User: The target is the copper chaperone CopZ from Acidobacteriota: MPLKSLEIVGMSCGHCVKAVTMALQDLPGVDVKDVKVGQALIDADDHVVTTAELTAAIEEAGFTLASVRAA

The starting antibody Fv, with heavy (HC) and light (LC) chains each numbered sequentially, is: VH: QVQLVQSGAEVKKPGSSVKVSCKASGGTFSDRDIHWVRQAPGQGLEWIGRIYPLSGIANYNQKFKGRATITADKSTSTAYMELSSLRSEDTAVYYCARRPSGGTGAFAYWGQGTLVTVSS VL: QIQLTQSPSSLSASVGDRVTITCSASSSVDFLYWYQQKPGKAPKAWIYYGDSLASGVPSRFSGSGSGTDYTLTISSLQPEDFATYYCQQHSRGLSTFGGGTKVEIK

Computed backbone of the complex, before any changes:
């Protein structure tokens, strides 16, 4: 699965990391590698998970997905 | 400040369907999931499912797959839960619930509950 | 999928007693929550992430645990603590509630 770096806007607290982690783990085809304030590192199966679903998951956690980049 | 207002109580016959609404105010509707939880009289809490309104993606408790349908209408800030093929054991208070922004992931906001009674 | 078993299903204790409620999962969970519910009312979020008190929750409440085994403890039971307590887990888009523990004060 390709490694991706997610740039996340609006994270400002320690529990934000757990919220983002939970939302990404909820998506089929995503393996969360690391989450820190402003960034998440994931393995994503592009045949299973879309950028729209990644965006929706970050919005569910209460934040905004600013970019997705190959890492 | 986040408020969830549900539709009124309903009395239904076995075999019919019910559709409960949950109108959200005091926050952004589309960027938060909405969960549905029920509680039969004298019983515990039972999670039915959730929807994320921005994407329309819904997840269901396997017990309710095939009978429950959760939808959202962004234009009216309203989520719906429809349960079909009703039986007497579906008599319960149905709640909608939301998580706070950037927060704990716990259901901090609950609707007032909708009593659905299934009787012949 | 993940089952949560709460123990005991009910208990009766005196004001000032230490009360412990357990929640056991059928497999390891990372995100566990506790709710307090009083009769006729919606549940209130009480403890999040297994150990963090919600705003306004008295310090006599605490939560601990990891993996499959979690506890809620009331260090000195008060009359206003009469309620039913539920654990809840969330994993991969799915949630499960425990069966509840009803706490009655003698």
């Amino acid at each position: 699965m390709p490694l991706k770096s997610l740039e996340i806007v609006g994270m400002s607290c320690g529990h934000c990391v757990k919220a983002v982690t939970m939302a990404l783990q909820d998506l089929p085809g995503v393996d969360v590698k690391d989450v820190k304030v402003g960034q998440a590192l994931i393995d994503a199966d592009d045949h299973v998970v879309t950028t729209a679903e990644l965006t929706a998951a970050i919005e569910e956690a209460g934040f905004t997905l600013a970019s997705v980049r190959a890492a | 400040q986040v408020q969830l207002v549900q539709s009124g109580a309903e009395v239904k016959k076995p075999g019919s369907s019910v559709k409960v609404s949950c109108k959200a105010s005091g926050g952004t509707f589309s960027d938060r999931d909405i969960h549905w939880v029920r509680q039969a009289p004298g019983q515990g809490l039972e999670w039915i499912g959730r929807i994320y309104p921005l994407s329309g993606i819904a997840n269901y408790n396997q017990k309710f797959k095939g009978r429950a349908t959760i939808t959202a209408d962004k234009s009216t800030s309203t989520a719906y839960m429809e349960l079909s093929s009703l039986r007497s054991e579906d008599t319960a208070v149905y709640y909608c619930a939301r998580r706070p922004s950037g927060g704990t992931g716990a259901f901090a906001y609950w609707g007032q509950g909708t009593l659905v009674t299934v009787s012949s | 999928q993940i089952q949560l078993t709460q123990s005991p299903s009910s208990l009766s204790a005196s004001v000032g007693d230490r009360v412990t409620i357990t929640c056991s999962a059928s497999s390891s969970v990372d995100f566990l929550y506790w709710y307090q519910q009083k009769p006729g009312k919606a549940p209130k979020a009480w403890i999040y992430y297994g150990d963090s008190l919600a705003s306004g929750v008295p310090s006599r409440f605490s939560g601990s645990g990891s993996g499959t085994d979690y506890t809620l403890t009331i260090s000195s039971l008060q009359p206003e603590d009469f309620a039913t307590y539920y654990c809840q887990q969330h994993s991969r888009g799915l949630s499960t509630f425990g069966g509840g523990t009803k706490v009655e004060i003698k």

Reply: Every structure and effect here comes from a model's prediction and scoring of the interface, not from measurement.

User: LC His90 packs against target Met22 and Asp26 and hydrogen-bonds to the latter. Is predicted binding impaired by LC His90Val?

Reply: Yes, it's impaired, so the start remains the parent sequence. No reliable pose emerges, but valine's inability to make that hydrogen bond may matter.

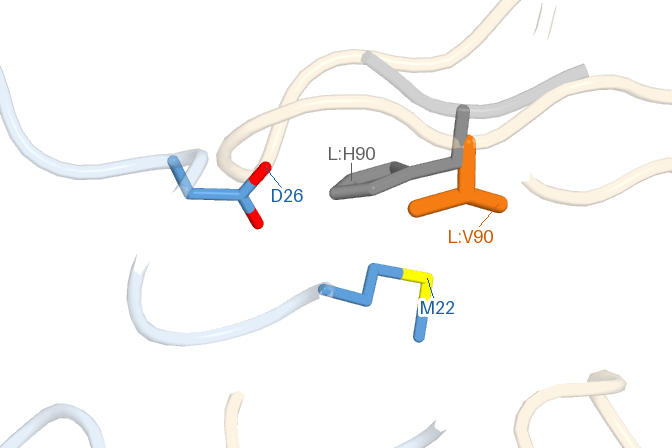
LC His90Val is overlaid on the parent pose by target Met22 and Asp26, with the old side chain gray, the new orange and target residues blue. In every panel, a dashed line is a polar contact in that particular model; the text follows the consensus of the predictions, so the two can differ.

User: LC Tyr49 rests against target His15 and Lys18. Judge LC Tyr49Ser: does modelled binding drop?

Reply: Yes, it drops. The pose is uncertain, though serine is probably too small to replace the ring.

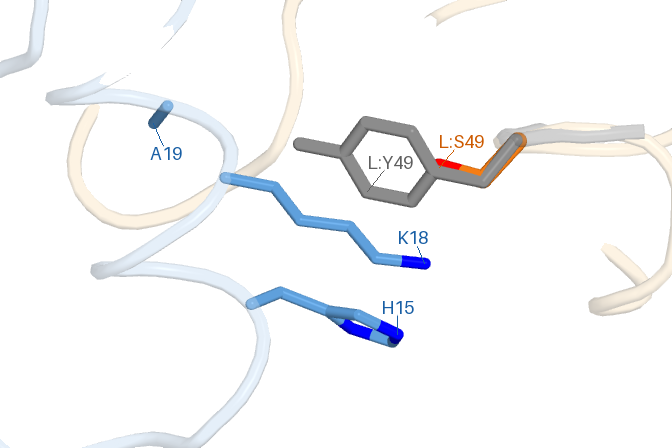
LC Tyr49Ser is overlaid on the parent pose by target His15, Lys18 and Ala19.

User: HC Gly105 grazes target Met22. What is the expected affinity change for HC Gly105Ile?

Reply: A decrease, with no dependable pose. A branched side chain may crowd this part of CDR-H3.

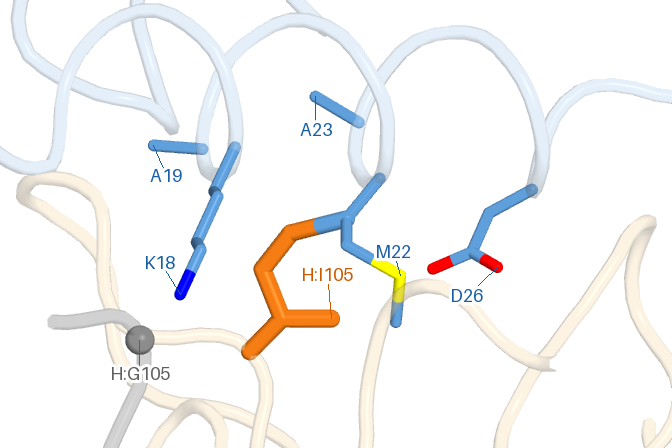
HC Gly105Ile appears with target Lys18, Ala19, Met22, Ala23 and Asp26.

User: LC Asp30 just reaches target Gln25. After LC Asp30Gln, is the binder predicted to attach better?

Reply: No, less well. Its placement is uncertain, and that faint contact doesn't explain the loss.

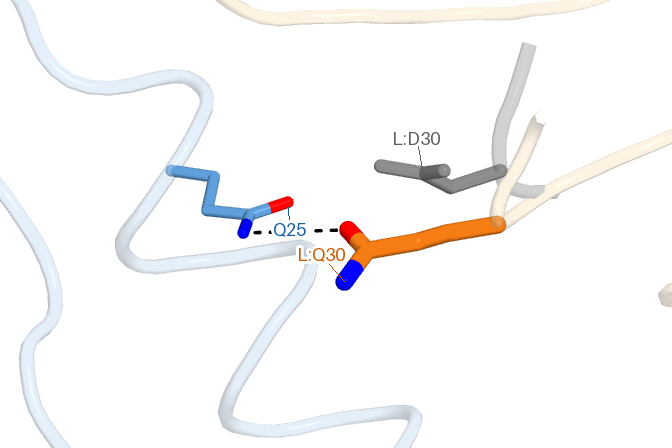
LC Asp30Gln appears with target Gln25.

User: LC Asp30 brushes target Gln25, and the LC Gly93 backbone hydrogen-bonds to target Asp26. Is predicted binding impaired by LC Asp30Lys + LC Gly93Leu?

Reply: Yes, it's impaired, and no clear pose forms. Leucine might distort the CDR-L3 backbone, but either mutation could be responsible.

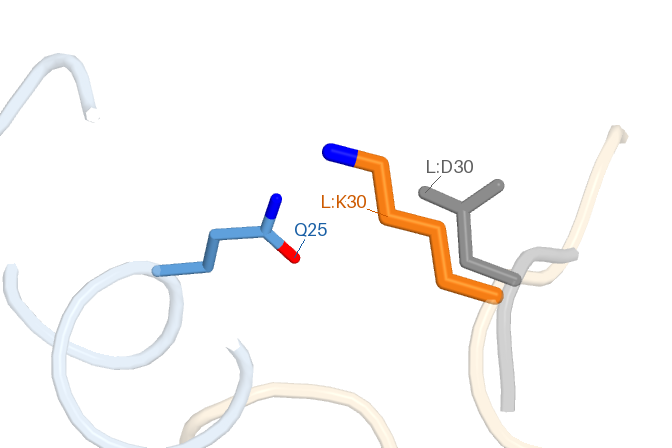
LC Asp30Lys is overlaid on the parent pose by target Gln25.

User: HC Gly105 skims target Met22, while LC His90 engages Met22 and Asp26. Judge HC Gly105Trp + LC His90Tyr: does computed binding drop?

Reply: Yes, it drops, without a trustworthy pose. Two bulkier residues may overfill the space around target Met22.

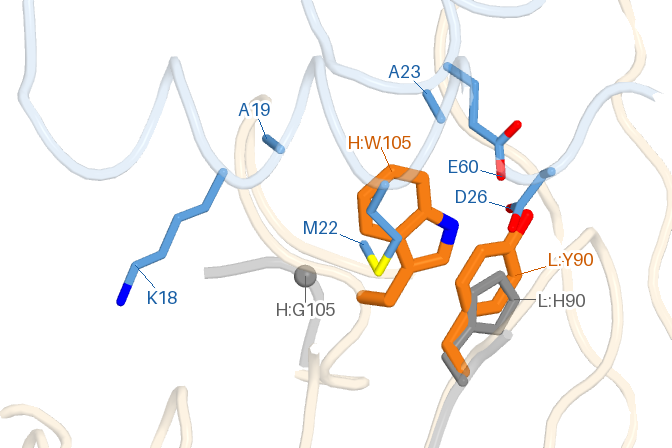
HC Gly105Trp + LC His90Tyr is overlaid on the parent pose near target Met22 and Asp26.

User: HC Gly103 grazes target Ala19, and LC Ala54 has no consistent contact. What is the expected affinity change for HC Gly103Leu + LC Ala54Val?

Reply: A large increase, making this the parent sequence. HC Leu103 packs against target Cys13 and Phe63, while LC Val54 still lacks a stable partner. Added hydrophobic packing from CDR-H3 is a plausible reason, though neither mutation is tested alone.

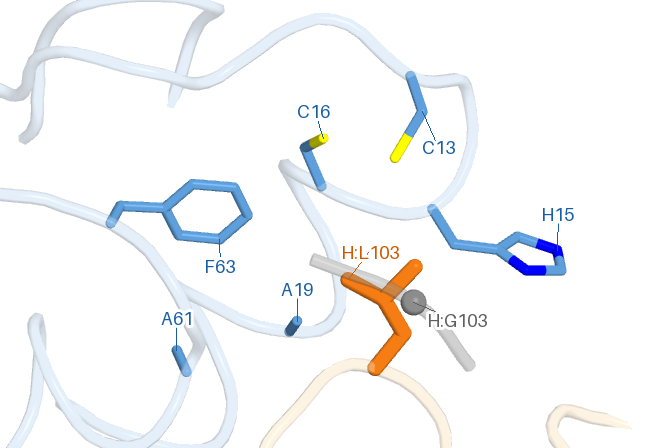
HC Gly103Leu appears with target Cys13, Cys16, Ala19 and Phe63.

User: HC Gly102 hydrogen-bonds to target Glu60, backbone to backbone. After HC Gly102Met, is the binder predicted to attach better?

Reply: No, less well. Methionine makes no lasting contact, suggesting that the bond depends on glycine's small size or flexibility.

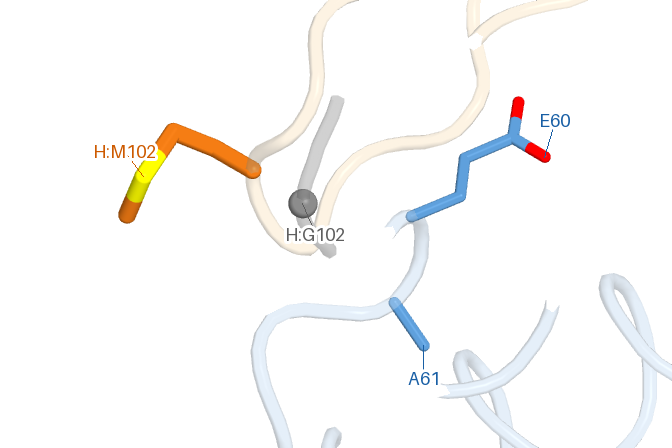
HC Gly102Met appears with target Glu60 and Ala61.

User: HC Arg50 hydrogen-bonds to the backbone of target Asp26, and HC Arg99 salt-bridges its side chain. Is predicted binding impaired by HC Arg50Phe + HC Arg99Lys?

Reply: Yes, severely. Lysine keeps the bridge, but phenylalanine hardly reaches Asp26, and LC Arg92 loses its packing against target Gln25. The missing hydrogen bond may contribute, though this round cannot separate the mutations.

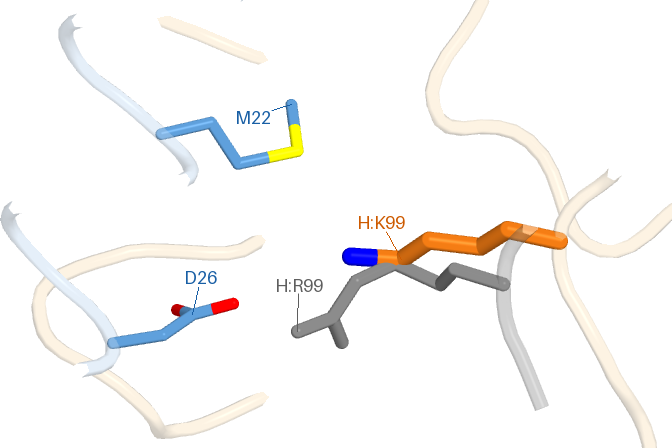
HC Arg99Lys appears with target Met22 and Asp26.

User: HC Arg32 lies against target Glu60, and HC Arg50 bonds to the target Asp26 backbone. Judge HC Arg32Trp + HC Arg50Ile: does modelled binding drop?

Reply: Yes, sharply. Tryptophan packs and hydrogen-bonds with Glu60, but isoleucine has no stable contact. HC Tyr52 shifts from target Leu27 and Glu53 to Asp26, and HC Arg99 gains packing against target Met22. Removing two positive charges probably suits this acidic surface poorly.

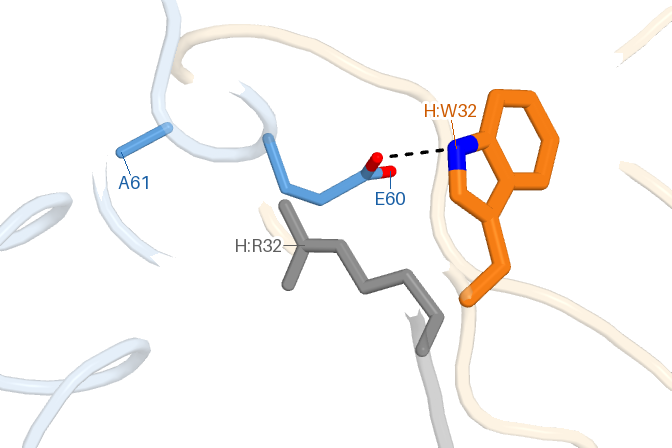
HC Arg32Trp appears with target Glu60 and Ala61.

User: LC Tyr49 still rests on target His15 and Lys18. What is the expected affinity change for LC Tyr49His?

Reply: A decrease. Histidine only brushes target His15 and Met22, which lose their packing with LC Tyr48 and LC His90 respectively. The smaller ring seems to fill this site less well.

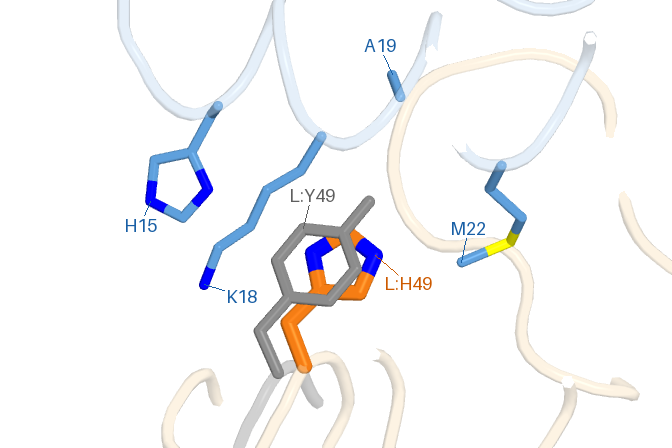
LC Tyr49His appears with target His15, Lys18, Ala19 and Met22.

User: HC Arg99 salt-bridges target Asp26. After HC Arg99Tyr, is the binder predicted to attach better?

Reply: No, less well. Tyrosine merely grazes target Asp26 and Glu60, and packing against target His15, Glu53 and Phe63 is lost elsewhere. New contacts from HC Ser101 and HC Thr104 apparently cannot offset this and the missing charge pair.

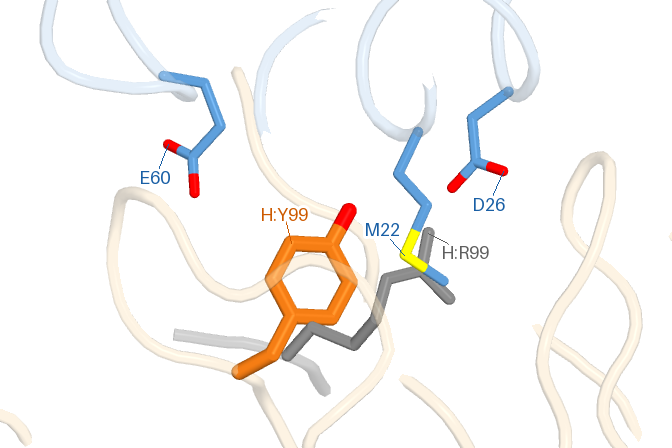
HC Arg99Tyr appears with target Met22, Asp26 and Glu60.

User: Is predicted binding impaired by LC Tyr49Met, which replaces the ring against target His15 and Lys18?

Reply: Yes, it's impaired. Methionine packs against target Lys18 and Ala19, but neither it nor LC Tyr48 now covers His15, which likely explains the cost.

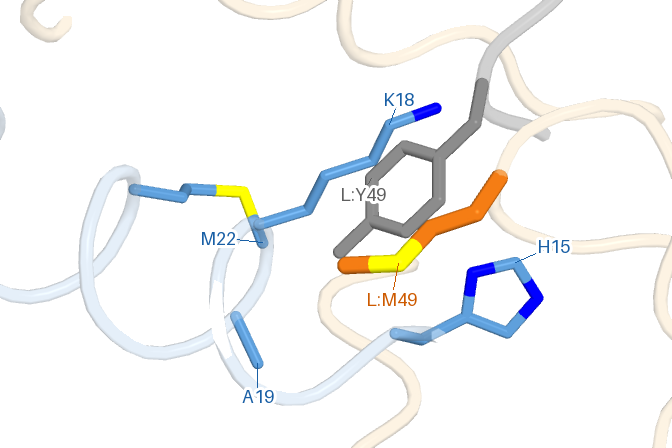
LC Tyr49Met appears with target His15, Lys18, Ala19 and Met22.

User: HC Thr28 has no regular partner, while LC Tyr49 meets target His15 and Lys18. Judge HC Thr28Ser + LC Tyr49Glu: does computed binding drop?

Reply: Yes, steeply, with no reliable pose. Losing the ring may outweigh any attraction to Lys18, although the heavy-chain mutation could contribute.

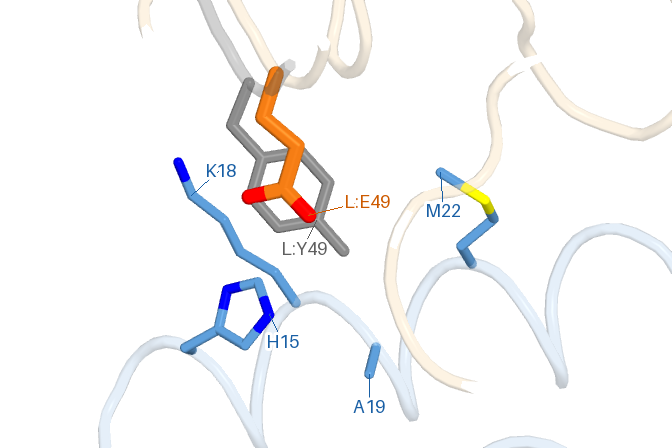
LC Tyr49Glu appears with target His15, Lys18, Ala19 and Met22.

User: What is the expected affinity change for LC Tyr49Val, at that same contact with target His15 and Lys18?

Reply: A large decrease. Valine makes no persistent contact, LC Tyr48 loses target His15, and HC Leu103 loses target Phe63. Hydrophobicity without tyrosine's reach appears insufficient.

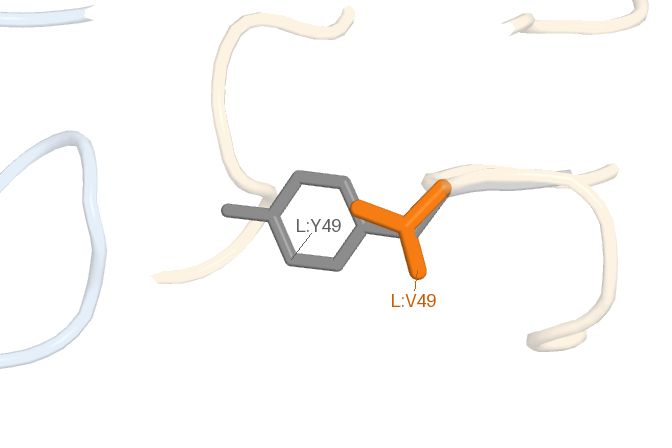
LC Tyr49Val is shown with the parent overlaid on the new pose.

User: HC Ser55, in CDR-H2, just reaches target Glu53. After HC Ser55Arg, is the binder predicted to attach better?

Reply: Yes, far better, and this becomes the parent sequence. Arginine salt-bridges Glu53, packs against target Pro28 and hydrogen-bonds to its backbone, while HC Tyr52 gains a hydrogen bond to Glu53. Length and positive charge likely let arginine engage both loop and helix.

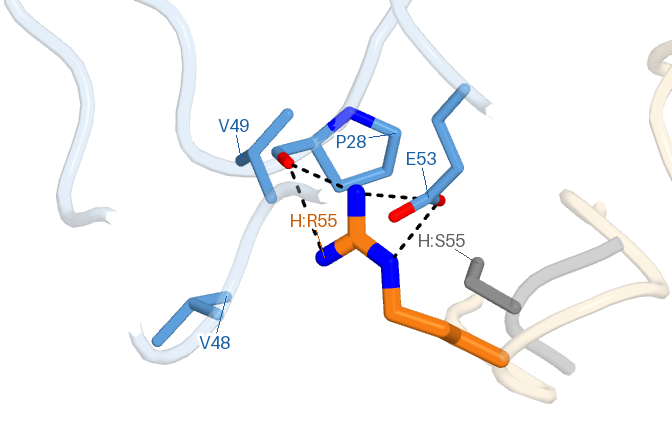
HC Ser55Arg appears with target Pro28, Val48, Val49 and Glu53.

User: HC Asp31 sits against target Ala56. Is predicted binding impaired by HC Asp31Thr?

Reply: Not at all; it's enhanced, and the mutation joins the parent sequence. Threonine keeps the Ala56 contact, though LC Arg92 loses a salt bridge to the target's own Asp31. Reduced repulsion may explain the gain, since HC Asp31 lies near target Glu59 in the starting model.

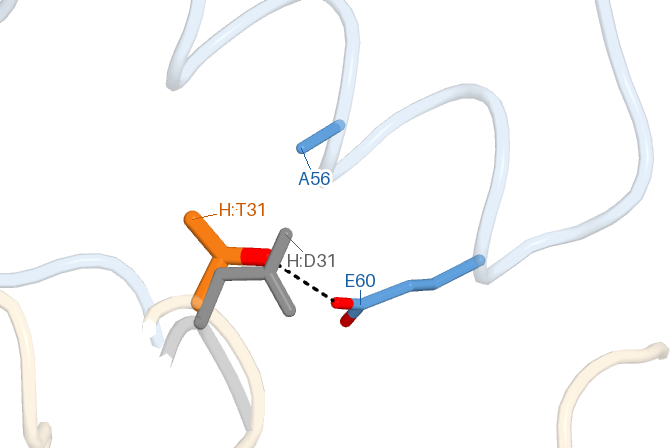
HC Asp31Thr appears with target Ala56 and Glu60.

User: HC Arg55 engages target Pro28 and Glu53. Judge HC Arg55Ser: does modelled binding drop?

Reply: Yes, sharply, so arginine stays. Serine only skims both residues, and HC Tyr52 loses its hold on Glu53. New polar contacts from HC Ser101 and LC Arg92 seem unable to compensate.

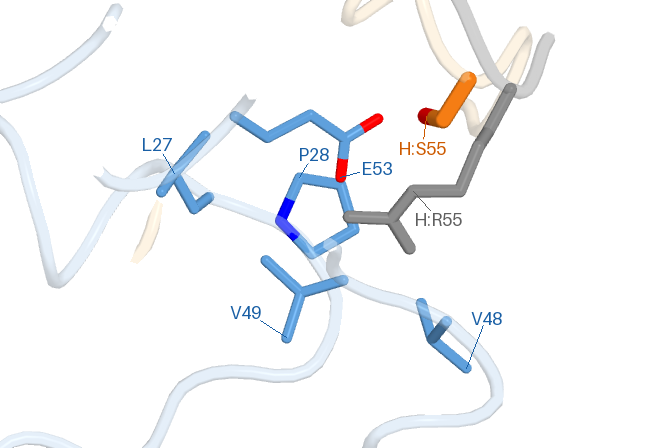
HC Arg55Ser appears with target Leu27, Pro28 and Glu53.

User: Which design comes out best, and what does this target want?

Reply: HC Asp31Thr + HC Ser55Arg + HC Gly103Leu + LC Ala54Val has a confidently modelled interface and far better predicted binding than the start: VH: QVQLVQSGAEVKKPGSSVKVSCKASGGTFSTRDIHWVRQAPGQGLEWIGRIYPLRGIANYNQKFKGRATITADKSTSTAYMELSSLRSEDTAVYYCARRPSGLTGAFAYWGQGTLVTVSS VL: QIQLTQSPSSLSASVGDRVTITCSASSSVDFLYWYQQKPGKAPKAWIYYGDSLVSGVPSRFSGSGSGTDYTLTISSLQPEDFATYYCQQHSRGLSTFGGGTKVEIK

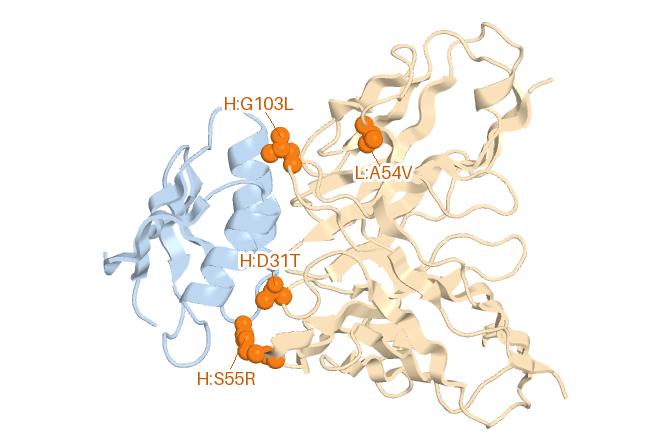
The final complex shows the target in pale blue, the binder in pale orange and the mutated side chains as orange spheres.

The predictions favor long, positive side chains facing the target's acidic residues: HC Arg55 at Glu53, HC Arg50 and HC Arg99 at Asp26, and HC Arg32 at Glu60. Only HC Arg55 and HC Arg99 are tested singly. At HC position 31, neutral threonine is preferred to aspartate.

They also favor aromatic LC Tyr49 against target His15 and Lys18, hydrogen-bonding LC His90 at target Asp26, and probably hydrophobic HC Leu103, which meets target Cys16 and Phe63 in the final model. LC Phe31 around target Met22 and HC Tyr52 around target Pro28 add aromatic packing, though neither is varied.

The predictions argue against removing those arginines, shrinking LC Tyr49, replacing LC Asp30, or adding bulk at HC Gly102, HC Gly105 and possibly LC Gly93.